The target is the purine-binding chemotaxis protein CheW from a Chloroflexota bacterium.

Target sequence: MSMQGEEFTEAELLALELEKRNSERAGENSPEPDVTLLTFYLGDEWFGILLEQIKVVARMLEVTQVPGASNYILGVVNYRSAIYPLIDLHKMFELIPSLPTRASRIVIINHEHHPFGILVDSTTEVKHVRQSELNKQVDSSSGISNYINAEISLDSKMLGVLNIEAILRMIAGADQS

Starting binder sequence: MFTEKIKKNDKKADKSIKILFKIIYGEIAKSKLSSSEKEEKLKNLEETFIKVLEKAKKEEEEQ

Predicted structure:
Amino acid sequence: MSMQGEEFTEAELLALELEKRNSERAGENSPEPDVTLLTFYLGDEWFGILLEQIKVVARMLEVTQVPGASNYILGVVNYRSAIYPLIDLHKMFELIPSLPTRASRIVIINHEHHPFGILVDSTTEVKHVRQSELNKQVDSSSGISNYINAEISLDSKMLGVLNIEAILRMIAGADQS
Amino acid sequence: MFTEKIKKNDKKADKSIKILFKIIYGEIAKSKLSSSEKEEKLKNLEETFIKVLEKAKKEEEEQ
């Protein structure tokens, strides 16, 4: 057994979903479907990704720099023989630059044509919200609003739900027509 | 040539990586750099592409 095996497999992500179900049972009467977010920080900014959009969460991997790549592309990583571009969201969102640490995680996004990895700074937590909260309007007062679908108030903090398609459009130009 | 090396490495992981490397290749080719500067940058890009693919292939064989 690995002494430091902290990769989040599909089975571990399912276990997090089961924890969500148990928490919802604790006396809440809610007819709306719930959704599960994997949450994380970039500096002091709090974000979430729909769990259904995530293929795997991995520990920091060796990054191979790619000459000529845009500044928000940290390079490429190899996860179980599949190669993914790794995106530096600090640079893409124009936040204070940050270097990877041992607490950093790589979130690999499940996408039919253009899977990619996102580097996140700190503790990955699971949060459960109602579907209706994802339909709320985004305040367009900041540049980060171009990369989020929704803003949700949780635990007296604001959480931005990432717009994966907007991030992908920056990386690959996936919809040029 | 770089284009030929892309064609020779047509694996599933290649979709994301091929697209990334093709975009960078196009940006270098369309740039206002001198021909020798373009050639050097394209050579470095090709070497990186090959290194990445060889490393992934080696790790797959060890799995």

Everything said here about structures and binding comes from computed predictions, not from measurements.

## Mutant 1: S16L

S16, in the binder's second helix, rests against target P115 and hydrogen-bonds to its backbone. Compared with the parent sequence, meaning the best design so far, is S16L good or bad for binding?

Prediction: Neither good nor bad. Leucine cannot make serine's side-chain hydrogen bond, but the mutant's placement on the target is too uncertain to show whether anything compensates. S16 stays.

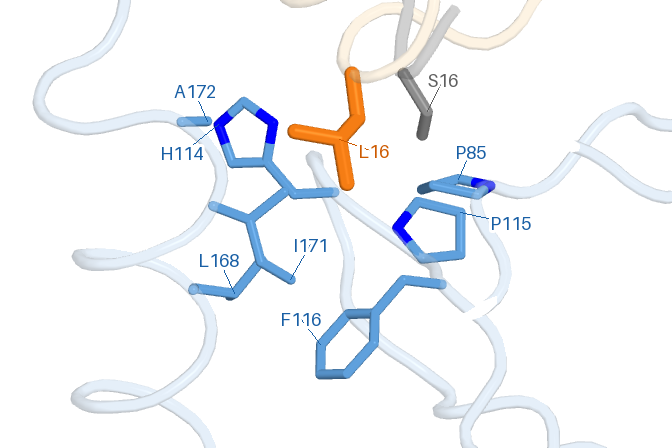
S16L near target H114, P115 and F116, with the old side chain in gray, the new one in orange and target residues in blue. Each close-up shows one of several predicted models, with close polar atoms joined by dashes; a bond that most other predictions lack is treated as absent in the text.

## Mutant 2: T48N

T48, in the binder's third helix, leans on target P67. Is the T48N mutant an upgrade or a downgrade?

Prediction: A downgrade. No reliable bound arrangement emerges. Asparagine's polar amide may suit the proline ring less well than threonine, with its methyl group. T48 stays.

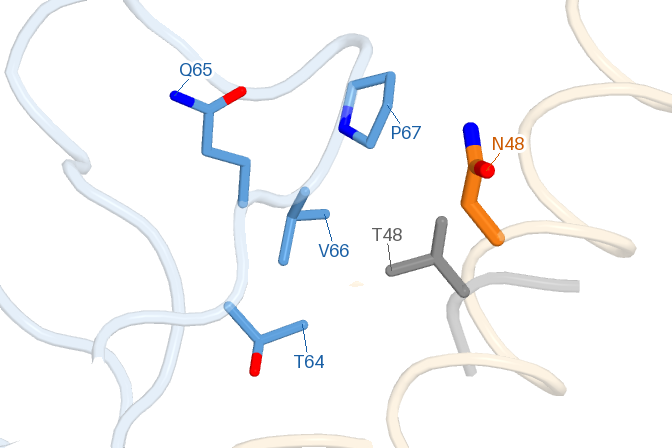
T48N with the target stretch from T64 to P67.

## Mutant 3: T48V and V52M

Binder T48 meets target P67, while V52, a helical turn along, touches target T64, V76 and I83. Is binding preserved, improved or reduced following T48V and V52M together?

Prediction: Reduced. The model cannot place this mutant with confidence. The longer methionine may crowd the site, or threonine's hydroxyl may be missed, but the effects cannot be separated. Neither mutation is kept.

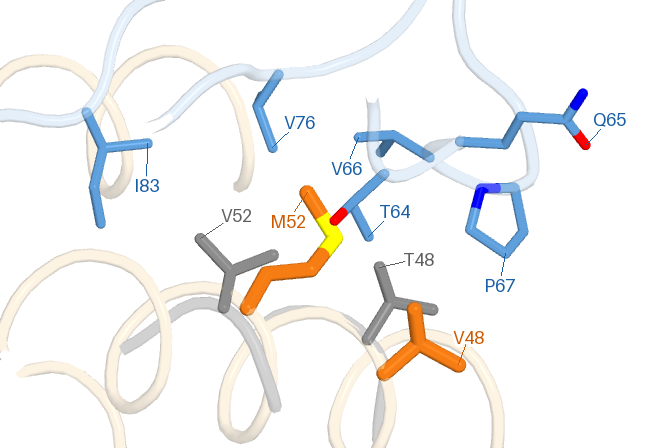
T48V and V52M, laid onto the parent's pose, near target T64, P67, V76 and I83.

## Mutant 4: E59R

E59, late in the binder's third helix, hydrogen-bonds to target N78. Which label fits E59R: beneficial, detrimental or neutral?

Prediction: Detrimental. The mutant's binding mode is unresolved. Arginine replaces a hydrogen-bond acceptor with a donor and brings positive charge near target R80, either of which could explain the decline. E59 stays.

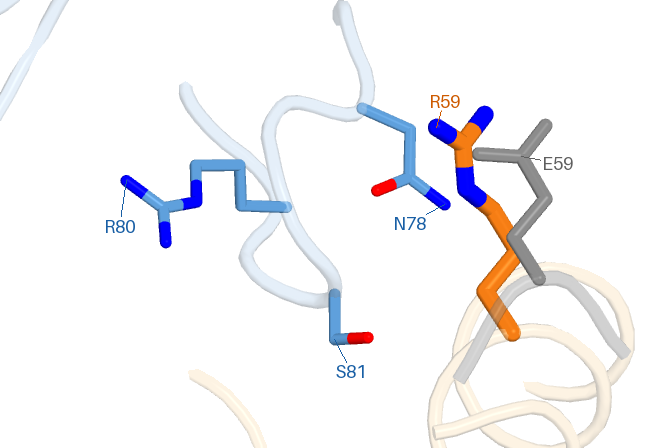
E59R beside target N78, R80 and S81.

## Mutant 5: N44A and E62A

In the binder's third helix, N44 touches target P67, and E62 has no lasting contact with the target. Would N44A and E62A be worth keeping for binding?

Prediction: Yes, binding improves. A44 still meets P67 and A62 remains free, while binder I17 loses touch with target Y84. Alanine favors helices and offers proline a nonpolar neighbor, which may help, though neither mutation can be credited alone. Both enter the parent sequence.

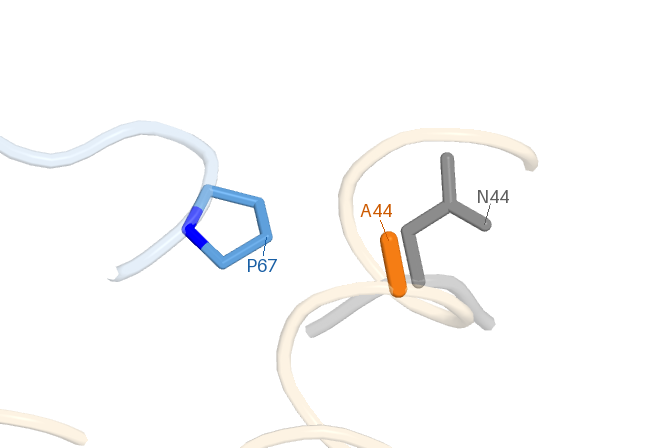
N44A next to target P67.

## Mutant 6: K12F

K12, in the binder's first helix, makes no consistent contact with the target. Is K12F good or bad for binding?

Prediction: Neither good nor bad. F12 only grazes target S81 and I83. Binder I17 regains target Y84 and binder L20 reaches target I73, without a clear benefit. The ring may be too loosely engaged to matter. The parent sequence is unchanged.

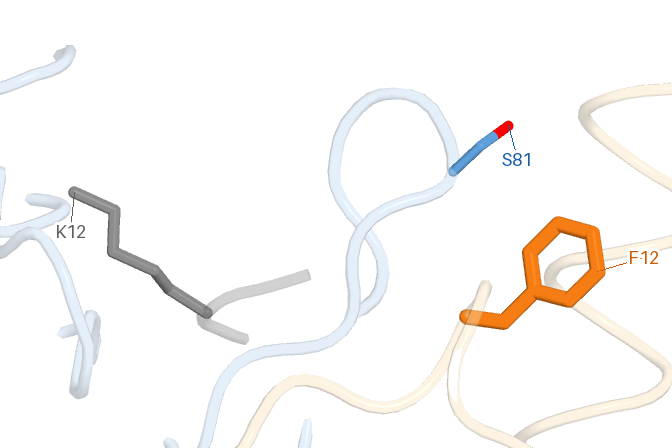
K12F near target S81, with the old binder laid onto the new pose.

## Mutant 7: K41E

K41, in the binder's third helix, also lacks a steady partner on the target. Does K41E make an upgrade or a downgrade?

Prediction: A downgrade. The mutant has no dependable placement, and contacts do not explain the loss. Reversing the charge might disturb the binder's own fold or its longer-range electrostatics. K41 stays.

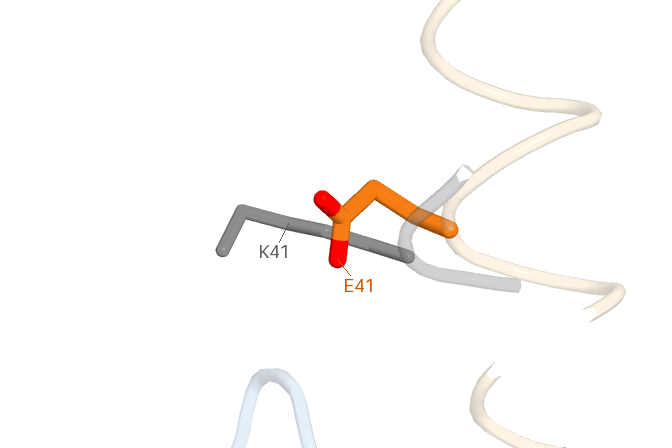
K41E, with no target residue close enough to be drawn.

## Mutant 8: I17A

I17, in the binder's second helix, sits against the hydrophobic target residues V76, I83 and P85. Does I17A preserve, improve or reduce binding?

Prediction: It improves binding. A17 retains only I83, but binder S16 now meets target P85 and binder L20 meets target I73. Removing bulk probably lets the helix settle more snugly, so that its other residues contribute. I17A is carried forward.

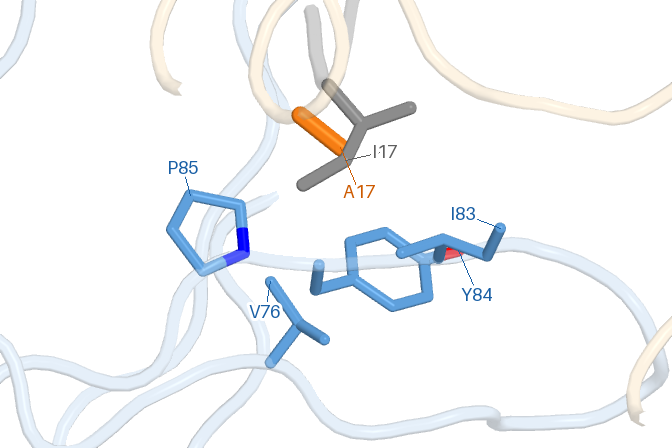
I17A among target V76, I83, Y84 and P85.

## Mutant 9: D14K

D14, in the loop between the binder's first two helices, brushes target A82 and I83. Would you call D14K beneficial, detrimental or neutral?

Prediction: Detrimental. K14 finds no stable partner. Binder S16 gives up target P85, H114 and its hydrogen bond to P115, bonding instead to the backbone of target I83, while binder F49 reaches target V66. The long, charged lysine seems to unsettle this region, and it is dropped.

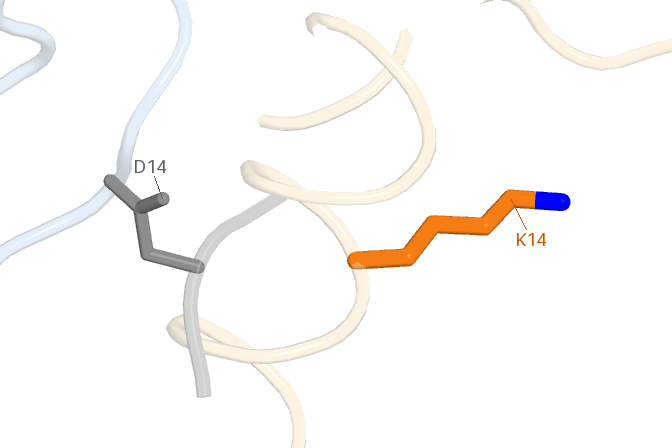
D14K, with the old binder laid onto the new pose and no target residue near enough to be drawn.

## Mutant 10: D14T

The parent sequence still has D14, in light contact with target A82 and I83. If D14T were adopted, would it be worth keeping?

Prediction: Yes, binding improves. T14 hydrogen-bonds to the backbone of target I83 through both its own backbone and its side chain, and nestles against target Y84 and P115. Binder S16 no longer presses on P115. Short and uncharged, threonine appears to fit this strand edge better than aspartate or lysine. D14T joins the parent sequence.

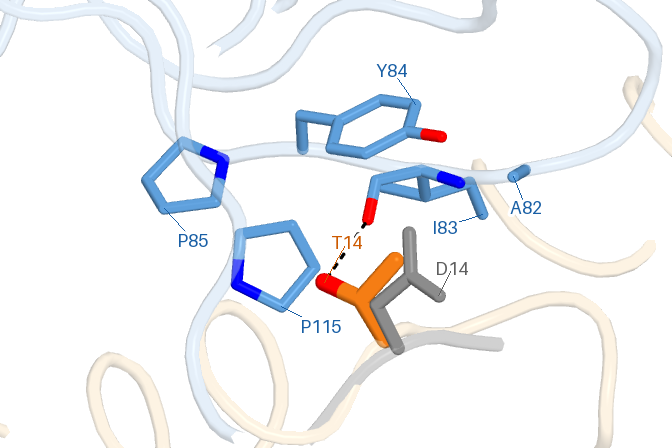
D14T with target A82, I83, Y84, P85 and P115.

## Mutant 11: L53N

L53, in the binder's third helix, makes only glancing contact with target I83. Is L53N good or bad for binding?

Prediction: Bad. This is despite firmer contact between N53 and I83 and a new hydrogen bond from binder S16 to the backbone of target H114. Those gains do not explain the result; perhaps leucine is needed to support the binder's own helices. L53 stays.

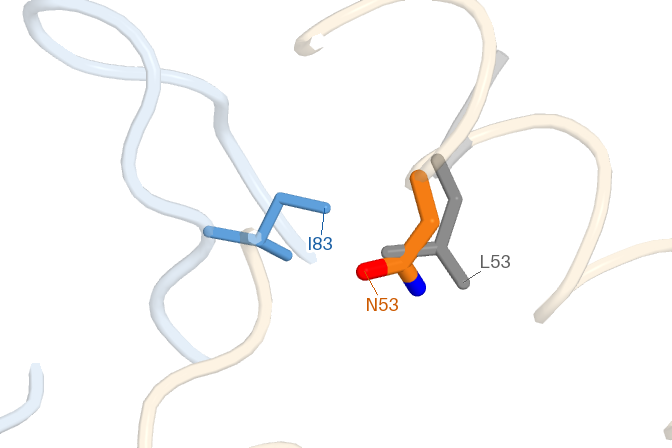
L53N beside target I83.

## Mutant 12: L53D

Binder L53 again starts at the fringe of target I83. Is the L53D mutant an upgrade or a downgrade?

Prediction: A downgrade. D53 still skims I83, and binder L20 gains target P85, but binder T14 loses its main-chain hydrogen bond with I83. Both polar replacements fare worse, suggesting that this position needs a hydrophobic side chain. L53 is retained.

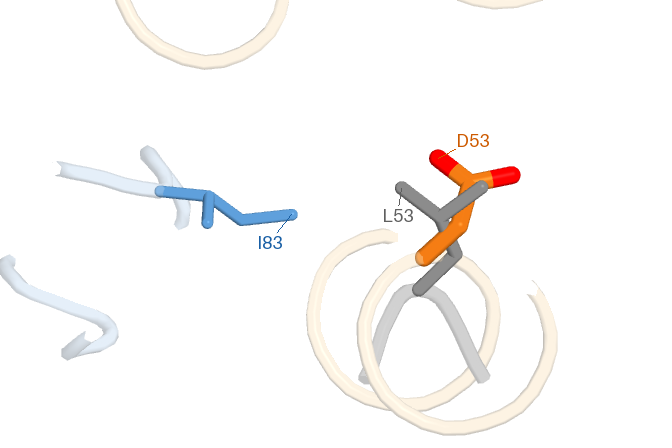
L53D beside target I83.

## Mutant 13: K12F

In the current parent sequence, binder K12 touches target S81 and shares a backbone hydrogen bond with target I83. Is binding preserved, improved or reduced following K12F here?

Prediction: Improved. F12 keeps the same contacts, so they alone do not explain the gain. The mutation was neutral before I17A and D14T, which may since have positioned this segment so that the ring sits usefully against the target. K12F is carried forward.

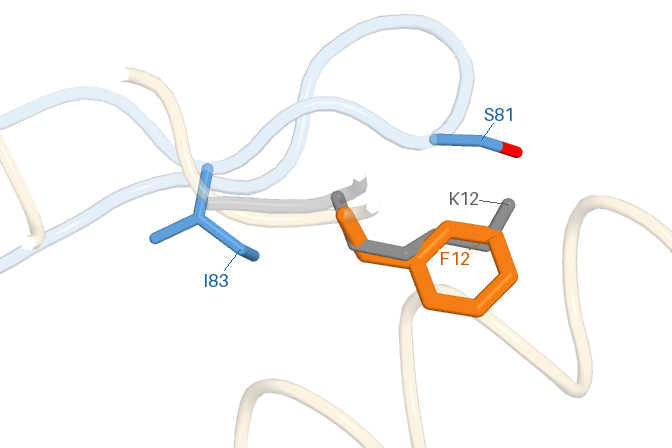
K12F with target S81 and I83.

## Mutant 14: A56F and E59M

Binder A56 fits against target S81 and I83, with a backbone hydrogen bond to S81. Binder E59 hydrogen-bonds to target N78 and the S81 backbone. Is the combination of A56F and E59M beneficial, detrimental or neutral?

Prediction: Strongly detrimental. F56 keeps only I83, and M59 hardly reaches N78. Binder F12 leaves S81, and both F12 and T14 lose their main-chain bonds with I83. New contacts from binder T14 to target A82 and binder S16 to target P115 do not compensate. The ring may pry the surfaces apart while methionine forfeits glutamate's hydrogen bonds, but their shares are unknown. Neither is kept.

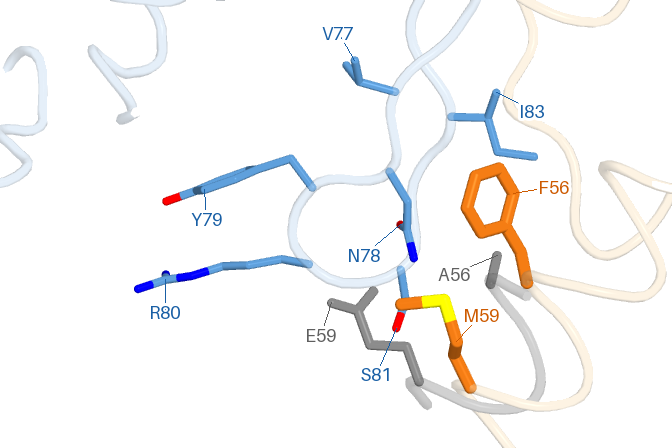
A56F and E59M near target N78, R80, S81 and I83.

## Mutant 15: V52A

V52, in the binder's third helix, contacts target T64, V76 and I83. Would V52A be worth adopting?

Prediction: Yes, binding improves. A52 touches only I83, but binder T48 gains target V66 and binder L53 settles against I83. As at position 17, a smaller side chain may let its neighbors approach. That would also fit the decline with V52M, although T48V accompanied it. V52A enters the parent sequence.

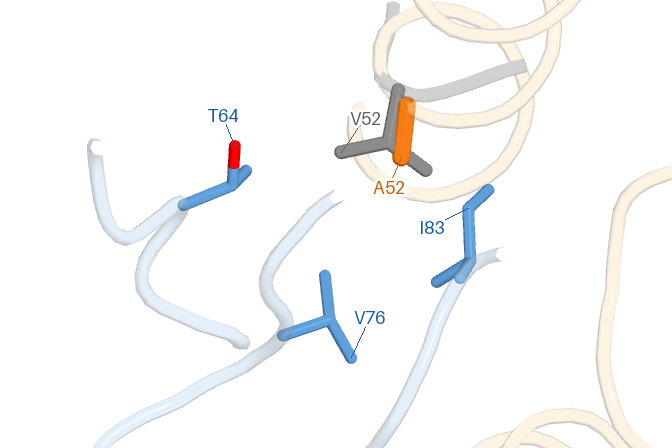
V52A facing target T64, V76 and I83.

## Mutant 16: E60D

E60, near the end of the binder's third helix, hydrogen-bonds through its backbone to target S81. Is E60D good or bad for binding?

Prediction: Neither good nor bad. D60 keeps that bond and also rests against S81, while binder A56 loses target I83 and binder E59 loses a hydrogen bond to S81. The small shifts seem to cancel, and a backbone bond need not depend on side-chain length. E60 stays.

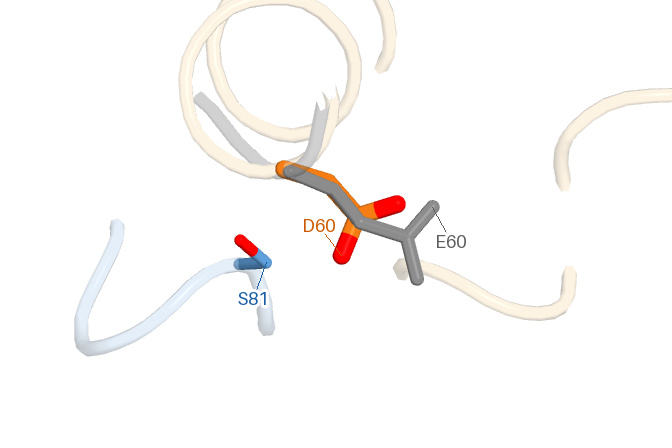
E60D next to target S81.

## Mutant 17: A13L and I23H

A13, in the binder's loop, lightly touches target I83, and I23, in its second helix, lies against target A172. Together, are A13L and I23H an upgrade or a downgrade?

Prediction: An upgrade. L13 makes fuller contact with I83, while H23 touches target A172 and G173 and hydrogen-bonds to the A172 backbone. Binder S16 trades its packing with target H114 for a hydrogen bond to that residue's backbone, and binder A52 and L53 release I83. Leucine's nonpolar surface and histidine's bond at the end of a target helix could each help, but neither is isolated. Both are kept.

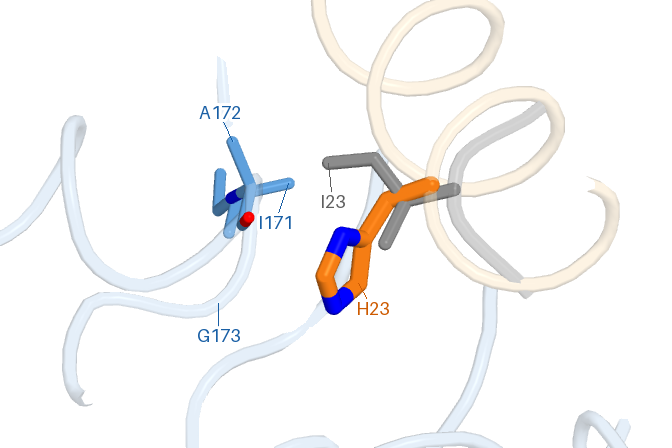
I23H with target I171, A172 and G173.

## What the predictions favor

The best design carries K12F, A13L, D14T, I17A, I23H, N44A, V52A and E62A. It is predicted to bind far better than the starting binder, with a confidently modelled interface.

Final binder sequence: MFTEKIKKNDKFLTKSAKILFKHIYGEIAKSKLSSSEKEEKLKALEETFIKALEKAKKEEEAQ

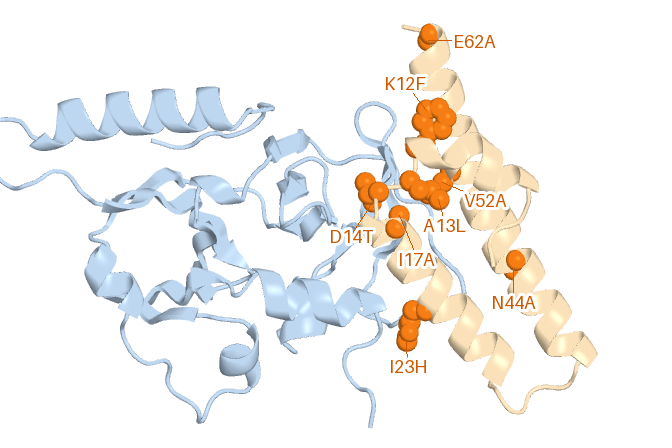
The final complex, with the target in pale blue, the binder in pale orange and side chains that differ from the start as orange spheres.

The modelled interface centers on the target strand around I83, where binder F12 and T14 form backbone hydrogen bonds and L13 adds nonpolar contact. The predictions favor a short hydroxyl-bearing side chain at 14, an aromatic one at 12 in that setting, and alanine at 17 and 52.

Along the binder's second helix, S16 bonds to the backbones of target H114 and P115, L20 covers target I73, P85 and I171, and H23 bonds to target A172. Along the third, T48 and F49 meet target V66, K55 forms a salt bridge with target E62, and the small A56 and acidic E59 engage target S81, with E59 also bonding to target N78. Several of these residues were never varied, so their roles rest on the modelled structure alone.

The predictions argue against lysine at binder position 14, glutamate at 41, asparagine at 48, polar residues at 53 and arginine at 59. They also disfavor T48V with V52M and, most strongly, A56F with E59M. Overall, they favor a close fit that preserves the hydrogen bonds around target S81 and I83, even when that means smaller side chains.